# Reading an Acidic Helix: A Nanobody Against a Hemerythrin-like Protein

The most distinctive residue of this site is a glutamate on a target helix, met in the starting design by four separate binder side chains. The target is a hemerythrin-like domain-containing protein from Rhodospirillales, and the binder is a nanobody. Structures and binding effects alike are computed here; none has been measured.

Target sequence: MIEINFPPLDSDHRFLMAMLDELARAAREGADANLLEDQSLEVTASLESHFAKEERMLEECLDAKRGQHMARHAELLDSMSAMNGAVLSALGPVGAYERVMSFANELALEVAAFDLEAAPGILALQKS

Starting nanobody sequence: QVQLVESGGGLVQAGGSLRLSCAASGYTSDILVTGWFRQAPGKEREGVAAMYTKSGSKLYADSVKGRFTISRDKGKNTVYLQMDSLKPEDTATYYCAASVRDPNGRSLRQWGQGTQVTVSS

The predicted pose of the binder on its target:
Amino acid sequence: MIEINFPPLDSDHRFLMAMLDELARAAREGADANLLEDQSLEVTASLESHFAKEERMLEECLDAKRGQHMARHAELLDSMSAMNGAVLSALGPVGAYERVMSFANELALEVAAFDLEAAPGILALQKS
Amino acid sequence: QVQLVESGGGLVQAGGSLRLSCAASGYTSDILVTGWFRQAPGKEREGVAAMYTKSGSKLYADSVKGRFTISRDKGKNTVYLQMDSLKPEDTATYYCAASVRDPNGRSLRQWGQGTQVTVSS
């Protein structure tokens, strides 16, 4: 049976979404700025690590759109880093929740683009 | 710096249980998050569970939800991973990791040496 998703990175994506869900939940419940900062820092570090894995794989397969993916990764990292504890606290519970969920949607779009554009070529090189 | 020491790995039958421990020492007041990662041969290291130090909030990978529980010793720098209903797919080297705030306010990840968990069918 041929695998049609990308299992090596699917767990990263699900864990990142769980981390974003927890950040959104904490913000909605009115967590203080220091607690939101700790969670924001951990999401940022995990996203950096995840994108480094993707960019290594894109380079190894010489993907034709790797520059576009790397540019989207940089934009997402900048957006994530801007959602620090002070910013999220200042937006208030509803505004912070919406900002985190908006980011999560943007990340999901890049994940879908990566799956459509890059994952087939990477899987062909790795063989299952 | 922070030092992490894992223990509790071993061989267990499918459906069985194990409890991993991660003892932290050093500048432990800088730890933001403690968690568990695992890596099977030929696979990328993946997150399993994490616990935020201040809030106590817990996160789990979907593949382990309902089977694994992260917890900590009250007042101590030890974090546990209780692994129940183990499957052969859980076979991996398990690493404790801590995210530590550096002097510039950034987060740096520190790793333990790893402990082997083998689940036989």

Residues are numbered sequentially along each chain as shown, not by an antibody scheme.

The glutamate is target E42. In the starting model, binder V33 and Y52 packed against it, S99 hydrogen-bonded to it, and R109 formed a salt bridge with it. About one helical turn away lay a second acid, target D38, which paired with binder K54 and R101. Between and beside these charges sat greasy target residues, L35, L41 and A45. A binder must therefore satisfy two acids and cover the carbon-rich surface around them.

## The CDR3 arginine at E42

The first step made the edit R109→H in CDR3. It was predicted to destabilize the complex strongly, so the starting design remained the current lead. R109 had formed a salt bridge with target E42. With H109 the model gave no trustworthy placement, so no replacement contact can be read. A likely reason is that histidine is shorter than arginine and carries much less positive charge near neutral pH.

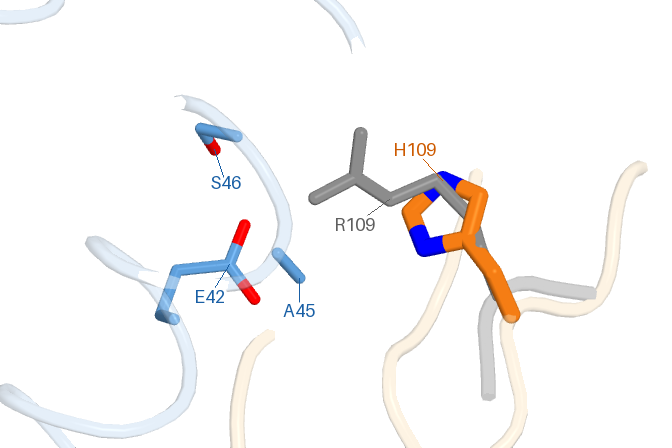
R109→H, with the variant laid onto the earlier design's pose: the old side chain is gray, the new one orange, and target residues E42, A45 and S46 are blue. The close-ups each come from a single predicted structure, whose polar contacts are dashed; a bond that most other predictions lack is treated as absent in the text.

## CDR1 beside L41

The next step made the edit L32→I in CDR1. It was superior by a wide margin by the score and became the current lead. L32 had packed on target L41; I32 packed on both L41 and D38. The two side chains are equally greasy and equal in carbon count, differing in where they branch, so the shape of isoleucine may suit this spot better. One added contact is little to account for so large a predicted gain.

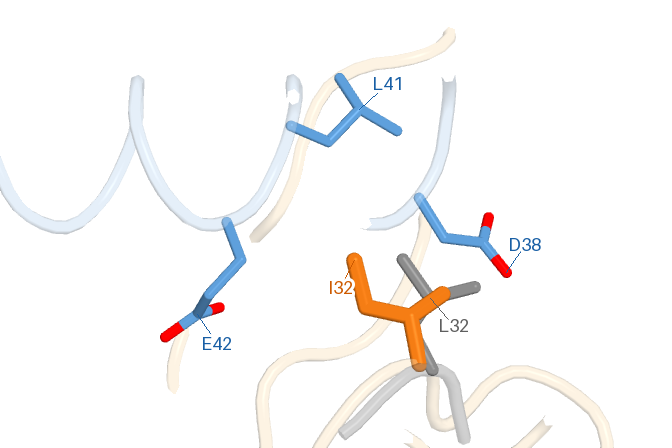
L32→I in CDR1, shown with target residues D38, L41 and E42.

## The CDR3 arginine at D38

Attention moved to R101 in CDR3, with the edit R101→H. The variant was far inferior by the score, and the current lead stood. R101 had formed a salt bridge with target D38, and H101 came with no reliable pose. As at position 109, the weaker charge of histidine probably left the acid poorly answered.

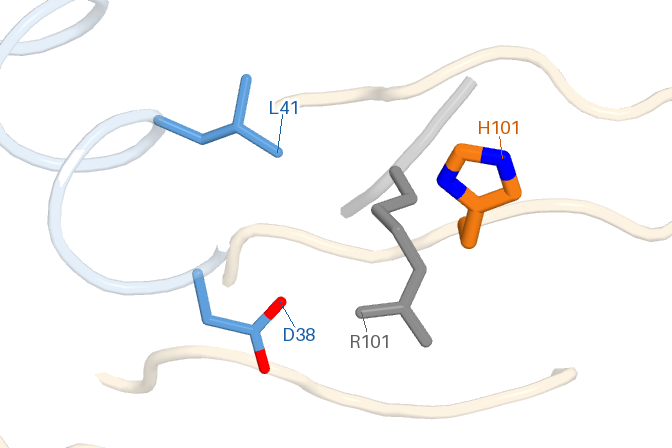
R101→H, with the variant laid onto the earlier design's pose, near target residues D38 and L41.

The same position then received an aromatic ring, R101→F. This too was predicted to destabilize the complex strongly, and it was not kept. Phenylalanine has no charge with which to replace the salt bridge to D38, which probably counted against it. The model again settled on no dependable arrangement, so any new packing by the ring cannot be judged.

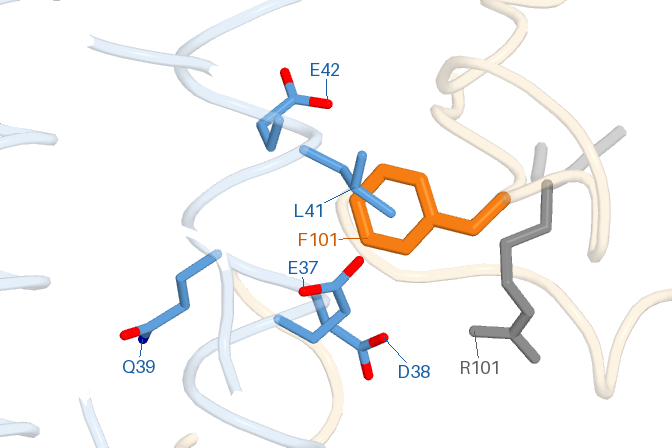
R101→F, shown with target residues E37, D38, Q39, L41 and E42.

## CDR2 across the acidic turn

In CDR2, the edit Y52→S was tested. It was strongly destabilizing in the prediction, leaving the current lead unchanged. Y52 had packed on target Q39 and E42. Serine is far smaller and has no ring, so it probably could not cover that surface; the variant's own pose was too uncertain to show what took its place.

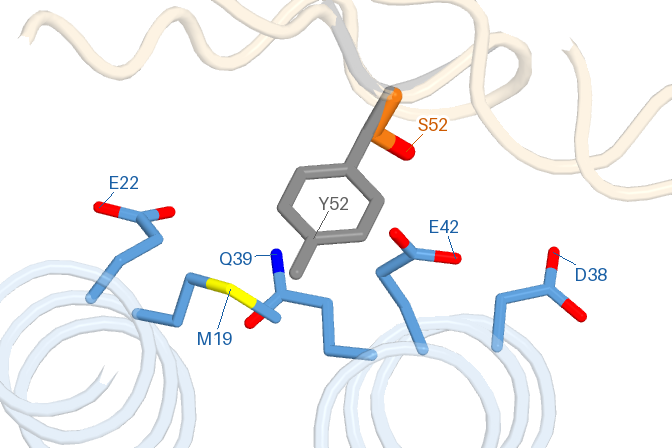
Y52→S, with the variant laid onto the earlier design's pose, beside target residues M19, E22, D38, Q39 and E42.

Two positions along the same loop, the edit was K54→R. It was predicted to stabilize the complex and became the current lead, now carrying I32 and R54. K54 had packed on target D38 and formed a salt bridge with it. R54 kept the salt bridge and packed on N34 and L35. Arginine is the larger side chain with the same positive charge, which plausibly let it serve the acid and cover more of the helix.

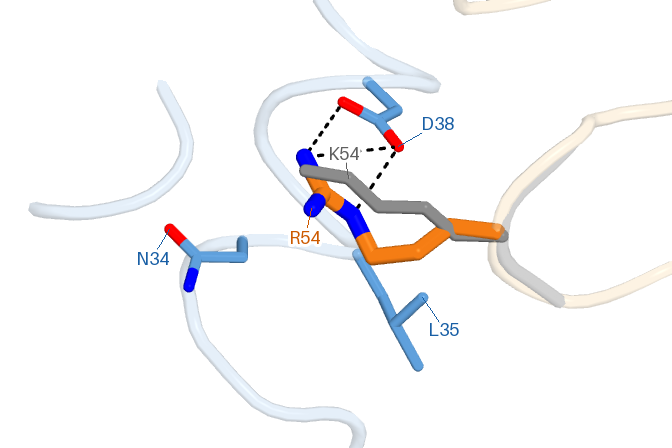
K54→R in CDR2, shown with target residues N34, L35 and D38.

## The CDR3 serine over E42 and A45

Next came S99→V in CDR3. By the score it was far inferior, and it was set aside. S99 had hydrogen-bonded to target E42; V99 made only faint contact with E42 and A45. Elsewhere, binder S107 gained packing on target L41. Valine's side chain cannot hydrogen-bond, and here its modest bulk seems not to have made up the loss.

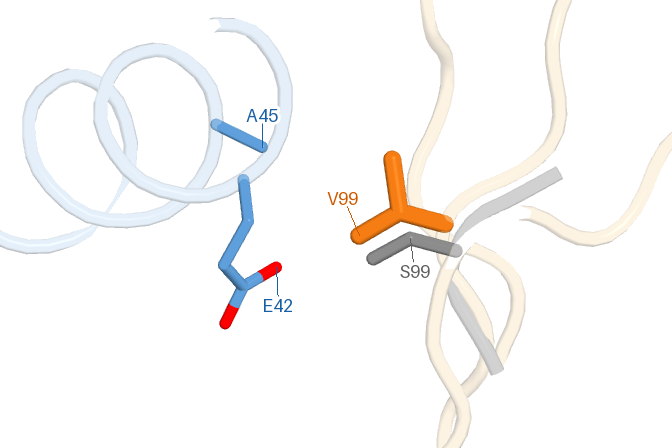
S99→V in CDR3, shown with target residues E42 and A45.

## CDR3 around E42, S46 and L41

The following step returned to the arginine at E42 with R109→A. A strong destabilization was predicted, and the current lead held. In that lead, R109 formed a salt bridge with E42 and also a hydrogen bond to target S46. Alanine is small and uncharged and can make neither through its side chain, a probable reason for the result, although the variant had no confident placement.

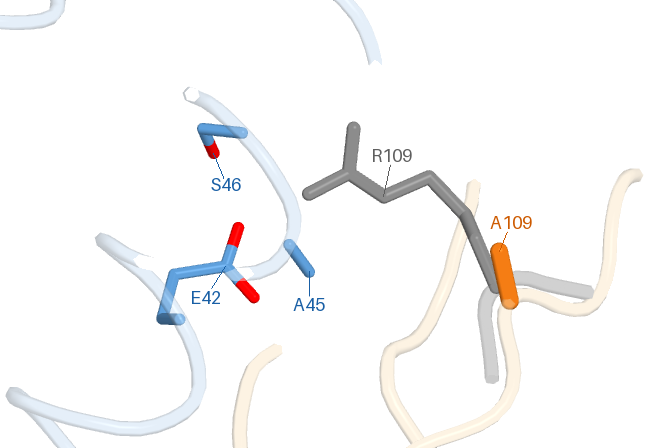
R109→A, with the variant laid onto the earlier design's pose, near target residues E42, A45 and S46.

Nearby in CDR3, S107→A was tried. The score put it level with the current lead, which was retained. Both S107 and A107 touched target L41 and A45 only lightly. The two side chains are similar in size, and the serine had no recorded hydrogen bond to the target, so there was probably little to gain or lose.

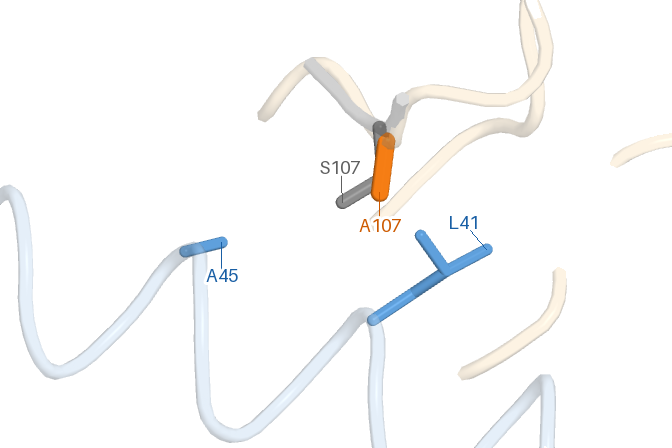
S107→A in CDR3, shown with target residues L41 and A45.

Position 99 was then edited again, this time S99→L. The variant was superior by the score and became the current lead, with I32, R54 and L99. The hydrogen bond from S99 to E42 disappeared, but L99 packed on target L41, E42 and A45, while binder Y52 gained packing on D38. Leucine is larger than valine, which may explain why it could repay the lost hydrogen bond where valine apparently did not.

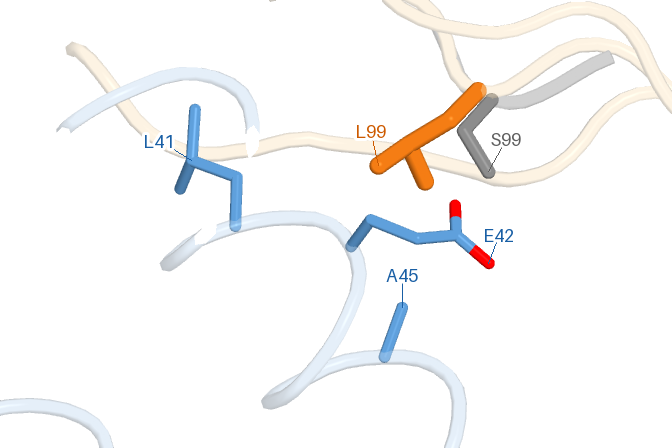
S99→L in CDR3, shown with target residues L41, E42 and A45.

The next edit, L99→I, kept the carbon count and changed the branching. It was predicted to destabilize the complex, and L99 stayed. Where L99 had packed on L41, E42 and A45, I99 packed on E42 alone. Greasiness is nearly the same in the two, so the difference probably lies in shape.

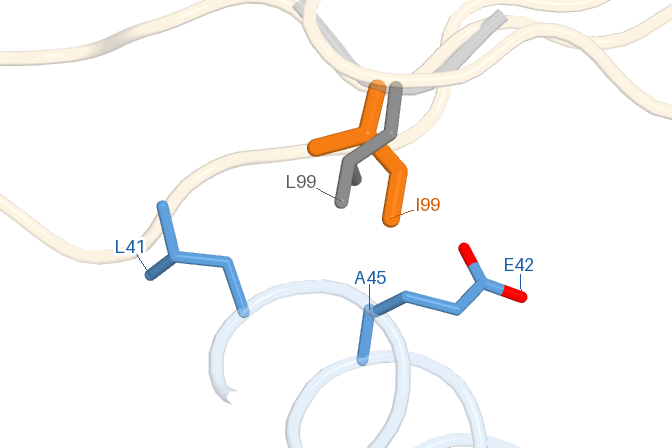
L99→I in CDR3, shown with target residues L41, E42 and A45.

## CDR1 beside D38

Back in CDR1, the edit was I32→K. It made about no difference to predicted stability, and the current lead kept I32. In that lead I32 packed on target D38, and K32 did the same. Meanwhile, binder R101 exchanged its salt bridge with D38 for one with target E37. Lysine combines a carbon chain with a positive charge, so it is a plausible neighbor for an acid, though the model recorded no salt bridge for it.

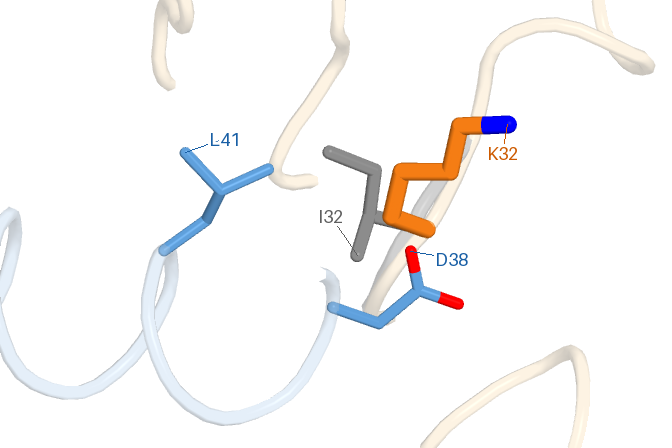
I32→K in CDR1, shown with target residues D38 and L41.

## The CDR2 serine at L35

In CDR2, S55→V followed. It was heavily inferior by the score and was not carried forward. Both S55 and V55 packed on target L35, so the direct contact gives no explanation. Around it, R54 lost its packing on L35 but gained a hydrogen bond to N34; S57 lost its hydrogen bond to target E22; and A61 gained packing on F15. Valine's extra bulk may have disturbed the loop, but these mixed changes do not settle the matter.

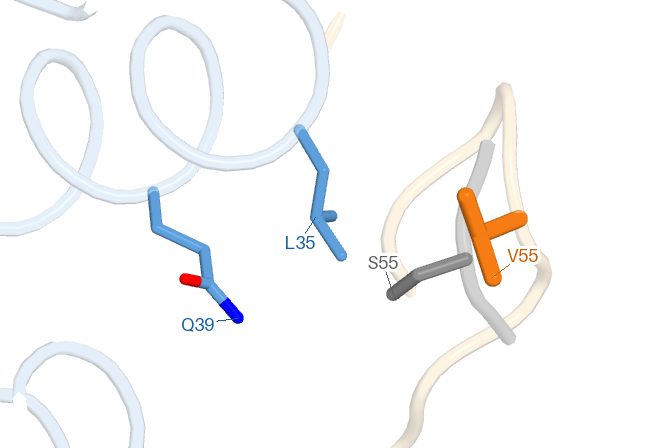
S55→V in CDR2, shown with target residues L35 and Q39.

## The two CDR3 arginines as lysines

The edit R101→K came next. It scored about level with the current lead, which was left as it was. R101's salt bridge with D38 was lost, K101 packed on L41 instead, and Y52 no longer packed on D38. Those losses would suggest a worse result, so the contacts do not explain the tie. Lysine does retain the positive charge that phenylalanine lacks and histidine holds only weakly, which may have helped beside an acidic surface.

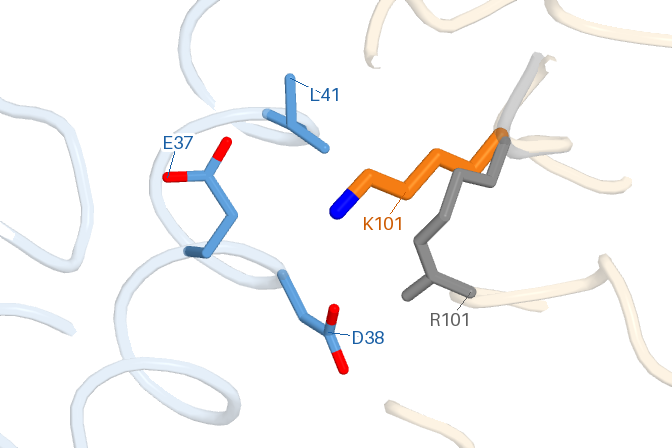
R101→K in CDR3, shown with target residues E37, D38 and L41.

The matching edit at the other arginine was R109→K. This one was predicted to destabilize the complex strongly, so R109 remained. K109 kept the salt bridge with E42 but lost the hydrogen bond to S46, and L99 lost its packing on A45. Charge alone was evidently not enough in the model; arginine's larger, polar end group probably serves both E42 and S46.

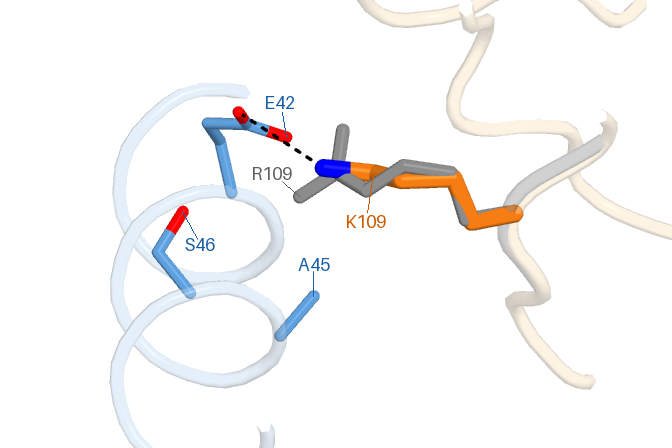
R109→K in CDR3, shown with target residues E42, A45 and S46.

## The final design

The overall best was the lead carrying L32→I, K54→R and S99→L, predicted to be far superior to the starting design.

Final nanobody sequence: QVQLVESGGGLVQAGGSLRLSCAASGYTSDIIVTGWFRQAPGKEREGVAAMYTRSGSKLYADSVKGRFTISRDKGKNTVYLQMDSLKPEDTATYYCAALVRDPNGRSLRQWGQGTQVTVSS

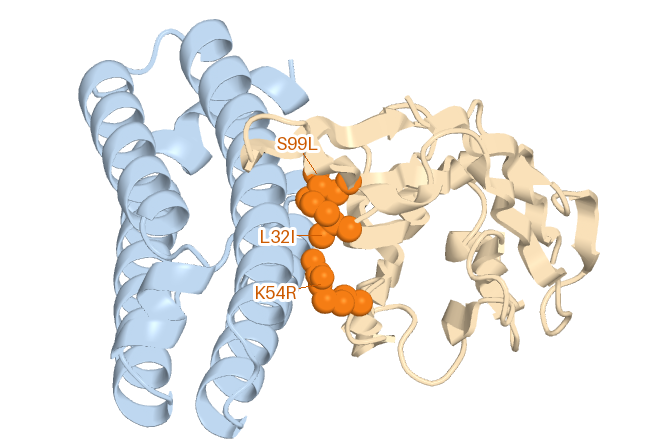
The whole final complex, with the target pale blue, the binder pale orange, and the side chains at the edited positions 32, 54 and 99 as orange spheres.

## What this target wants from a binder

The predictions favor a binder that answers both acids with positive charge and covers the greasy surface between them. Position 109 is the most exacting: arginine, facing E42 and S46, outscored histidine, alanine and even lysine by wide margins. Position 101, near D38, is more tolerant. Arginine and lysine scored alike, while histidine and phenylalanine fared far worse, so a firm positive charge seems to be the need. At position 54, arginine was favored over lysine, joining a salt bridge to D38 with packing on N34 and L35.

Position 99 favors leucine, which covers L41, E42 and A45; serine scored lower, and the branched valine and isoleucine did not match leucine's packing. Position 32 favors isoleucine over leucine, with lysine about equal to isoleucine. Position 52 favors tyrosine's broad ring over small serine. Position 55 favors serine over valine, for reasons the contacts leave unclear, and position 107 accepts serine or alanine.

The things to avoid, then, are weakening the charge at 101 or 109, shrinking the side chain at 52, and adding bulk at 55. Other modelled contacts, such as L59 on F15 and M19 or E44 with R56, were never varied, so their importance remains untested.